# Substitutions in a nanobody against argininosuccinate lyase

Target, argininosuccinate lyase from Acidobacteriota (possibly one domain): MRSIIKMALMALLTAGIFYLPGVTTAEVSAQAAQDFTVVNKTGIEIYALYVSPNTSDDWGDDILGADTLANNDELDIVFDRKEKATYWDIRIEDKDGNYIEWDKFNLRKISKITLFYKNRKPTAVVE

Starting nanobody: QVQLQESGGGLVQPGGSLTLSCAASGYPISTYIMGWFRQAPGKENEGVAAIGKSGIIMTYADSVKGRFTISRDNAKDTVYLRMNSLKPEDTAIYYCASKVNFKFRSGEADYWGQGTQVTVSS

Folding the sequences together gives this model.
């Protein structure tokens, strides 16, 4: 029983052996796959932030609402375990509605995206 | 105008589980980001969890990640907070809120419920 749990925990880079009495560990593993942190290093105060599947032609709703994401701030984003999309796009807008987009992040392999904007070129560092 | 009513609070032993519900009336919740906040005695109000309009994207306070799950049923105008592995530190009045942002800025929500007490006894 404990040996099987040890195998699953090694896939999550956790070395400890934990007692998991009847709790569904599959739910935790599925949600962690797309979960990521977005870090704003663009030098721009972000007034709108969109995260949308690469296959969608619709950005949906701004997830900041009336708030902003300041330069050097970050936001943790958690996905519903039923969500299966692998590739995701990010759009940001400044206070004037100018926008910058990045596309096709593999969120099954990425846990952190740092957004940069230099010399009118958007770039990102993924981890 | 949204009116929010929490239920499901109570007394529970450490390690136990509890599910809070928040029933909304007035307008459909499908157009709002919804969230849960809590206030422990002598402490500031803190964000616990928030959920996007479609229920696909959520955020959680670090102190509850992996233990708490927010969900919504837009057809029933209801938001839930499933709390597992409860700790004495989770003792607080829990508030449902609408028009919340994902950064948990307290006081930024437009509509609040009256709160439900959760007590995790030692």
């Amino acid at each position: 029983m404990r040996s099987i749990i040890k195998m699953a925990l090694m896939a999550l880079l956790t070395a400890g052996i934990f007692y998991l009495p009847g709790v569904t560990t599959a739910e935790v593993s599925a949600q962690a796959a797309q979960d990521f942190t977005v870090v704003n290093k663009t030098g721009i105060e972000i007034y709108a932030l969109y995260v949308s599947p690469n296959t969608s032609d619709d950005w949906g709703d701004d997830i900041l609402g009336a708030d902003t994401l300041a330069n050097n701030d970050e936001l943790d984003i958690v996905f519903d375990r039923k969500e299966k999309a692998t590739y995701w796009d990010i759009r940001i807008e400044d206070k004037d509605g100018n926008y910058i987009e990045w596309d096709k992040f593999n969120l099954r392999k990425i846990s952190k995206i740092t957004l940069f904007y230099k010399n009118r070129k958007p770039t990102a560092v993924v981890e | 105008q949204v009116q929010l009513q929490e239920s499901g609070g109570g007394l529970v032993q450490p390690g136990g589980s509890l599910t809070l519900s928040c029933a909304a009336s007035g307008y459909p919740i499908s157009t709002y980001i919804m969230g849960w906040f809590r206030q422990a005695p002598g402490k500031e109000n803190e964000g616990v969890a928030a959920i996007g309009k479609s229920g696909i994207i959520m955020t959680y306070a670090d102190s509850v990640k992996g233990r708490f799950t927010i969900s919504r049923d837009n057809a029933k105008d209801t938001v839930y907070l499933r709390m597992n592995s409860l700790k004495p530190e989770d003792t607080a009045i829990y508030y449902c809120a609408s028009k919340v942002n994902f950064k948990f800025r307290s006081g930024e929500a437009d509509y609040w419920g009256q709160g439900t007490q959760v007590t995790v006894s030692s």

The target site combines strands bearing hydrophobic residues, including L75, V78 and F79, with an acidic loop running from D61 to L69. The binder's CDR2 pairs with the target backbone at V78 and D80, while CDR3 reaches D67, L69, D73 and L75. Numbering is sequential along each chain rather than by an antibody scheme.

All structures and binding effects here are model predictions, so experiments might show something different. Each step makes substitutions in the baseline, the best binder so far.

## Step 1: G55K/I57R

In CDR2, G55 grazes target D80 and I57 rests against V51 and F79. What happens when both become basic?

Prediction: The pair is predicted to diminish binding. No reliable pose emerges, but arginine may suit that hydrophobic patch poorly. The starting design remains the baseline.

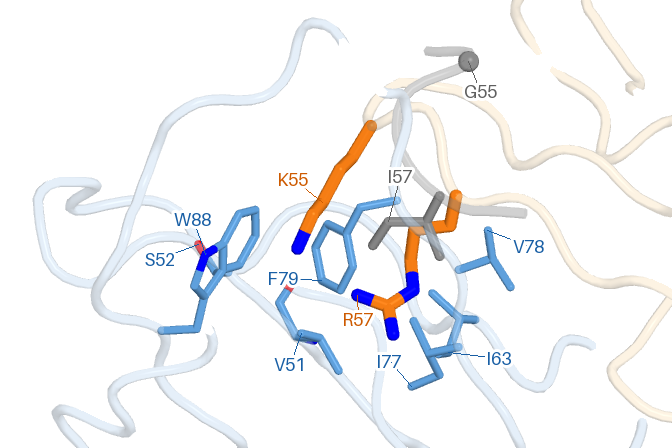
G55K/I57R is overlaid on the earlier pose, with old side chains gray, new ones orange and target residues, including V51 and F79, blue. The close-ups each come from a single predicted structure, whose polar contacts are dashed; the text counts only contacts that most of the models share.

## Step 2: F102L

F102 in CDR3 packs against target L75. How does leucine compare?

Prediction: F102L is predicted to destabilize the complex and is dropped. The pose is uncertain, though the aromatic ring plausibly fills space that leucine cannot.

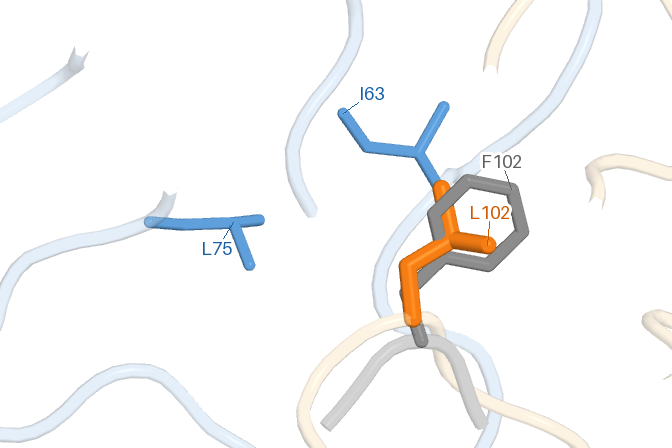
F102L is shown with target I63 and L75.

## Step 3: I57L/T59V

In CDR2, I57 contacts target V51 and F79, and T59 hydrogen-bonds to the D76 backbone. What do leucine and valine do here?

Prediction: Together they are predicted to boost binding, and they enter the baseline. L57 meets target I63 and F79, and V59 meets L75. The pose shifts: binder K53 gains a backbone hydrogen bond to target D61, while binder K103 loses its salt bridge to D73. Better hydrophobic packing may be responsible, but neither substitution is tested alone.

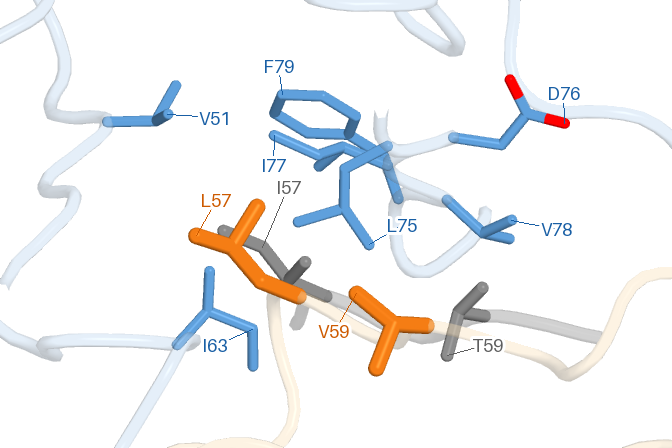
I57L/T59V is shown with target I63, L75, D76 and F79.

## Step 4: M58T/F104E

M58 in CDR2 pairs with the target backbone at V78 and lies against V78 and F79. In CDR3, the F104 backbone hydrogen-bonds to target D67. What follows from threonine and glutamate?

Prediction: Binding is predicted to diminish sharply, and the baseline stands. No dependable pose results. Threonine may cover the strand less well, or glutamate may repel D67.

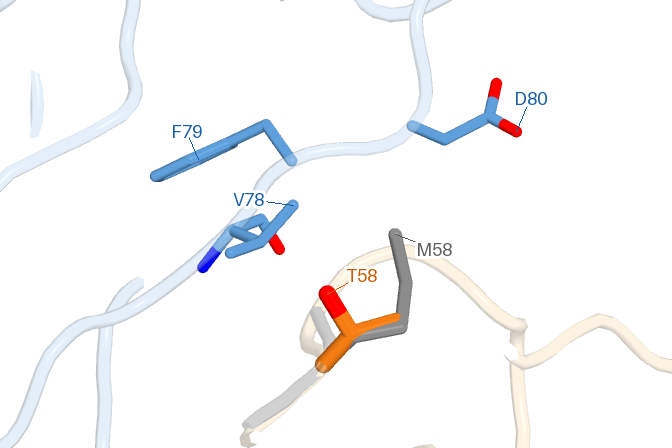
M58T is overlaid on the earlier pose beside target V78, F79 and D80.

## Step 5: I33L

I33 in CDR1 only brushes target D62 and G65. Does moving its side-chain branch matter?

Prediction: I33L is predicted to stabilize the complex and is kept. L33 settles against target I63, suggesting that leucine's shape better reaches this hydrophobic spot in the acidic loop.

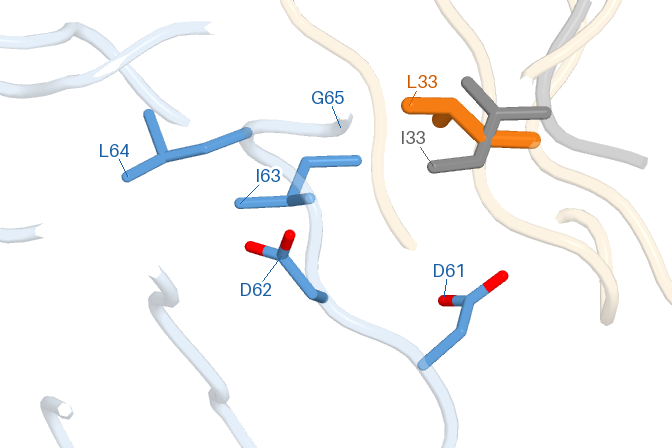
I33L is shown with target D61 through G65.

## Step 6: L33A/V100P

L33 now contacts target I63, while V100 in CDR3 skims target A66. How do alanine and proline fare?

Prediction: They are predicted to destabilize the complex greatly and are discarded. The binder cannot be placed reliably. Alanine probably falls short of I63, and proline may distort CDR3.

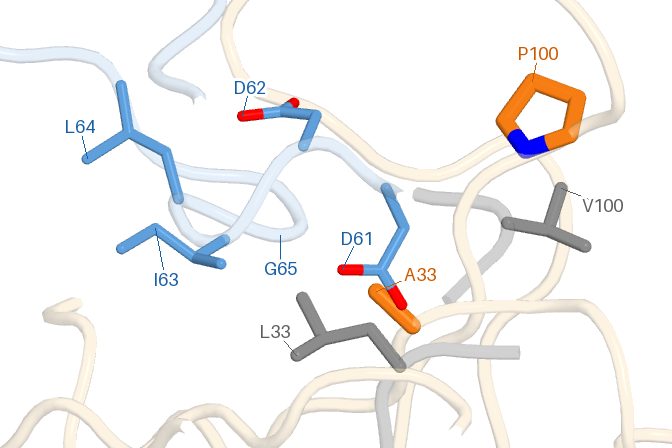
L33A/V100P is shown with target D61 through G65.

## Step 7: V59T/R105K

V59 touches target L75. R105 in CDR3 packs and hydrogen-bonds with target D67, forms a salt bridge with D73 and bonds to the E74 backbone. What do threonine and lysine change?

Prediction: This pair is predicted to boost binding and joins the baseline. T59 regains its bond to the target D76 backbone, while K105 simply rests on D67. In a shifted pose, binder L33 reaches target D61, binder N101 reaches L64, and binder F102 pairs backbones with I63, although binder L57 leaves V51 and I63. A closer fit to the loop may outweigh the losses, but the credit cannot be divided.

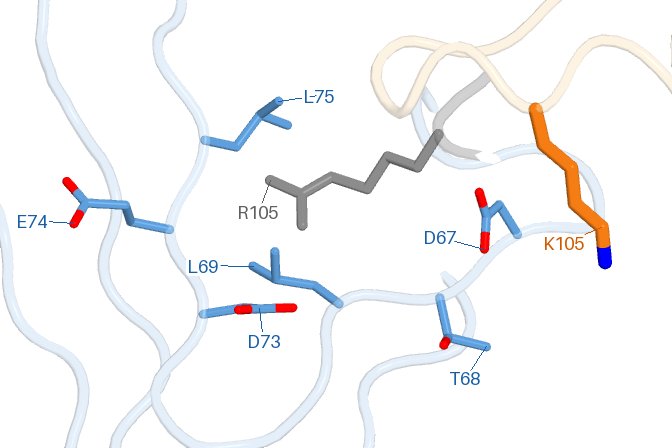
R105K is shown with target D67, D73 and E74.

## Step 8: E108H

E108 in CDR3 lies against target A66. What is the effect of histidine?

Prediction: E108H is predicted to diminish binding strongly and is not kept. H108 makes no lasting target contact, and binder L33 loses target D61. Glutamate may help hold CDR3 in shape.

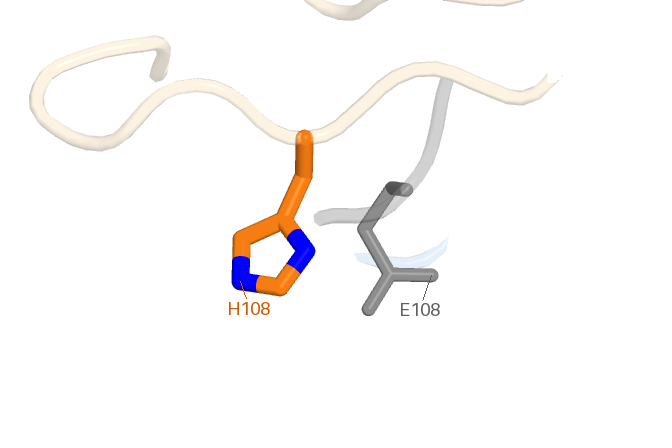
E108H is shown with the old binder overlaid on the new pose and no target residue close enough to draw.

## Step 9: F104P

F104 in CDR3 has no consistent target contact in this baseline. What does proline do there?

Prediction: F104P is predicted to destabilize the complex severely, leaving the baseline unchanged. There is no trustworthy pose. Proline restricts the backbone and removes both an amide hydrogen and the aromatic ring, which could reshape the loop.

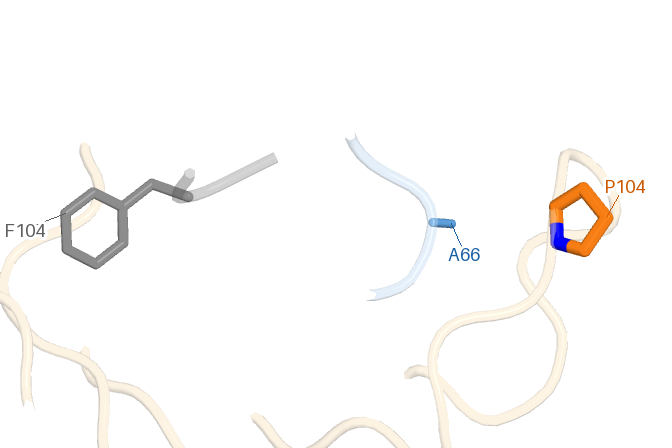
F104P is overlaid on the earlier pose near target A66.

## Step 10: T59K/F102L

T59 bonds to the target D76 backbone. F102 pairs backbones with target I63 and packs against I63 and L75. How do lysine and leucine compare?

Prediction: Binding is predicted to diminish greatly, so neither is retained. The pose is unresolved. F102L was unfavorable alone on an earlier baseline, and lysine may additionally forfeit threonine's hydrogen bond.

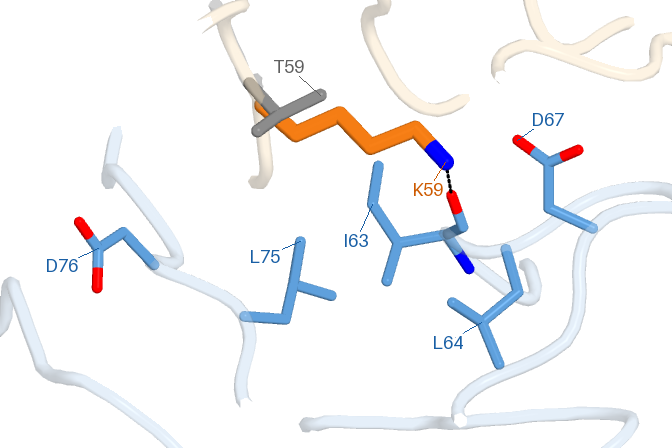
T59K is shown with target D67, L75 and D76.

## Step 11: K103S/E108H

K103 in CDR3 lies along target L64, D67 and L69 and again forms a salt bridge with D73. E108 touches target A66. What happens with serine and histidine?

Prediction: The pair is predicted to destabilize the complex markedly and is set aside. S103 only hydrogen-bonds to target D67, H108 has no steady partner, and the pose moves. Losing lysine's reach and charge may matter, but E108H alone could explain a large decline.

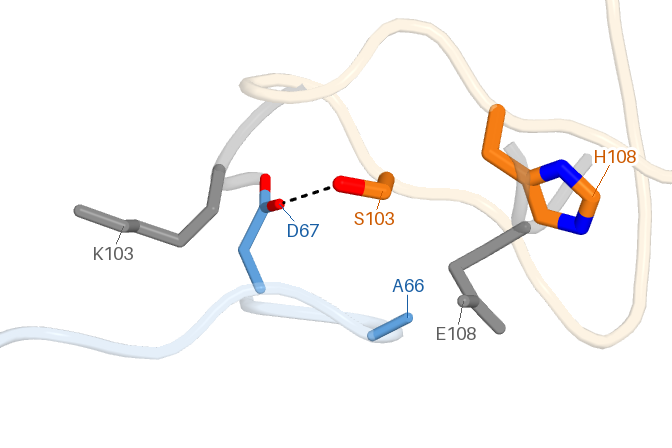
K103S/E108H is shown near target A66 and D67, with the old binder overlaid on the new pose.

## Step 12: E108H/D110L

E108 contacts target A66, whereas D110, also in CDR3, has no regular target partner. What comes of replacing both acids?

Prediction: The combination is predicted to diminish binding, and the baseline holds. H108 packs against target A66 and D67, while L110 stays unengaged. The penalty is milder than for E108H alone, but it persists with A66 contacted, so that contact is probably only part of glutamate's role.

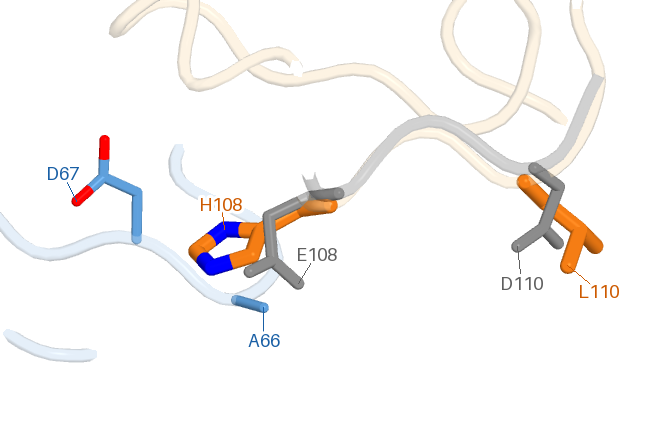
E108H/D110L is shown with target A66 and D67.

## Step 13: G107D

G107 in CDR3 makes no sustained target contact. How does aspartate fare?

Prediction: G107D is predicted to destabilize the complex strongly and is dropped. D107 also finds no partner, but the pose shifts, separating binder L33 and M58 from target D61 and D80, respectively. The loop may need glycine's flexibility, or the acidic target may repel the added charge.

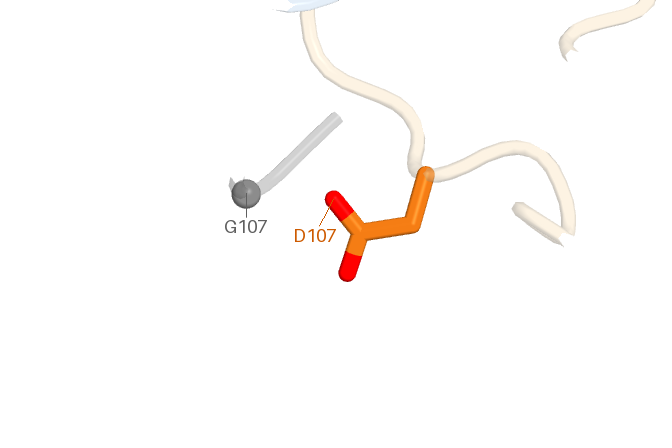
G107D is shown with the old binder overlaid on the new pose and no target residue within drawing range.

## Step 14: T31D/E108H

T31 in CDR1 lacks a steady target contact, and E108 rests on target A66. What do aspartate and histidine bring?

Prediction: They are predicted to diminish binding sharply and are not adopted. The pose changes, with D31 unengaged and H108 only grazing A66. This resembles the outcome of E108H alone, leaving the contribution of T31D unclear.

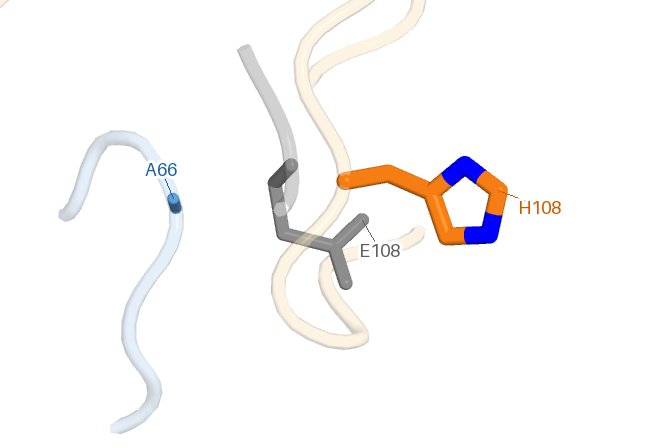
E108H is shown with target A66.

## Step 15: F102L/E108H

F102 engages target I63 and L75, and E108 meets target A66. How do leucine and histidine behave together?

Prediction: The pair is predicted to destabilize the complex greatly, so the baseline stays. No credible pose is available to inspect, but the result agrees with each substitution's separate outcome.

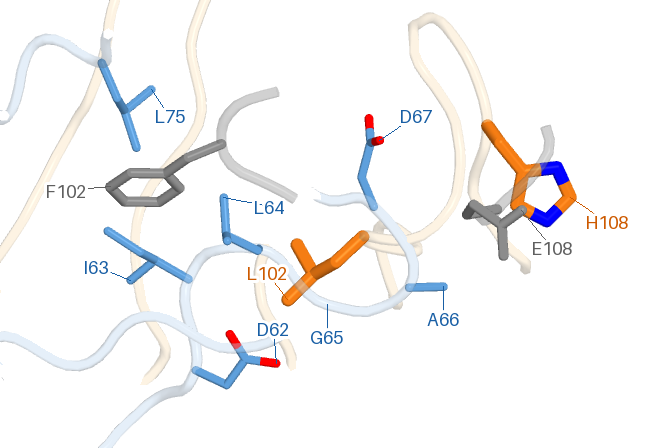
F102L/E108H is overlaid on the earlier pose beside target I63, A66 and L75.

## The resulting design

The best design comes from step 7 and carries I33L/I57L/R105K, with T59 restored. Its interface is modelled with confidence, and the substitutions together are predicted to boost binding greatly over the start.

Final nanobody: QVQLQESGGGLVQPGGSLTLSCAASGYPISTYLMGWFRQAPGKENEGVAAIGKSGILMTYADSVKGRFTISRDNAKDTVYLRMNSLKPEDTAIYYCASKVNFKFKSGEADYWGQGTQVTVSS

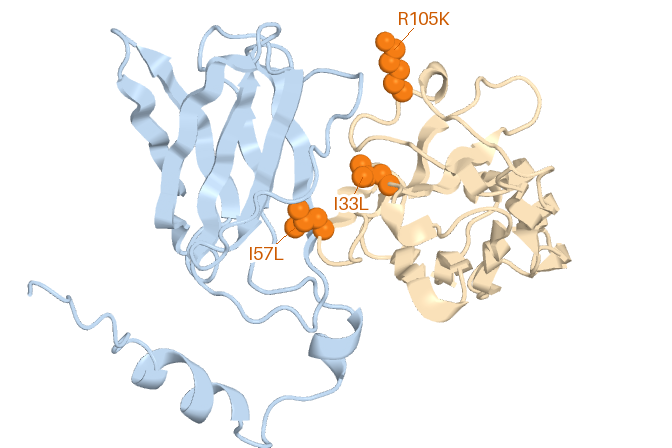
The whole complex shows the target in pale blue, the binder in pale orange and the I33L/I57L/R105K side chains as orange spheres.

## What this target wants from a binder

Along the target strand, the predictions favor backbone pairing through binder I56 and M58, with hydrophobic L57, M58 and Y60 covering target I77 to F79. Binder T59 and K65 add a hydrogen bond and a salt bridge to target D76, although valine at 59 also appears in an improved design.

At the target loop, they favor leucine at binder position 33 and an aromatic ring at 102, both against target I63. A long, positive side chain at 103 reaches target D73, while binder N101 and K105 cover L64 and D67. Of the retained substitutions, only I33L shows its predicted benefit in isolation.

The predictions disfavor F102L, F104P, G107D and E108H individually and, less certainly, new basic residues in CDR2, which are tested only in pairs. They favor preserving binder F104, G107 and E108, probably because residues with little direct contact can still shape CDR3.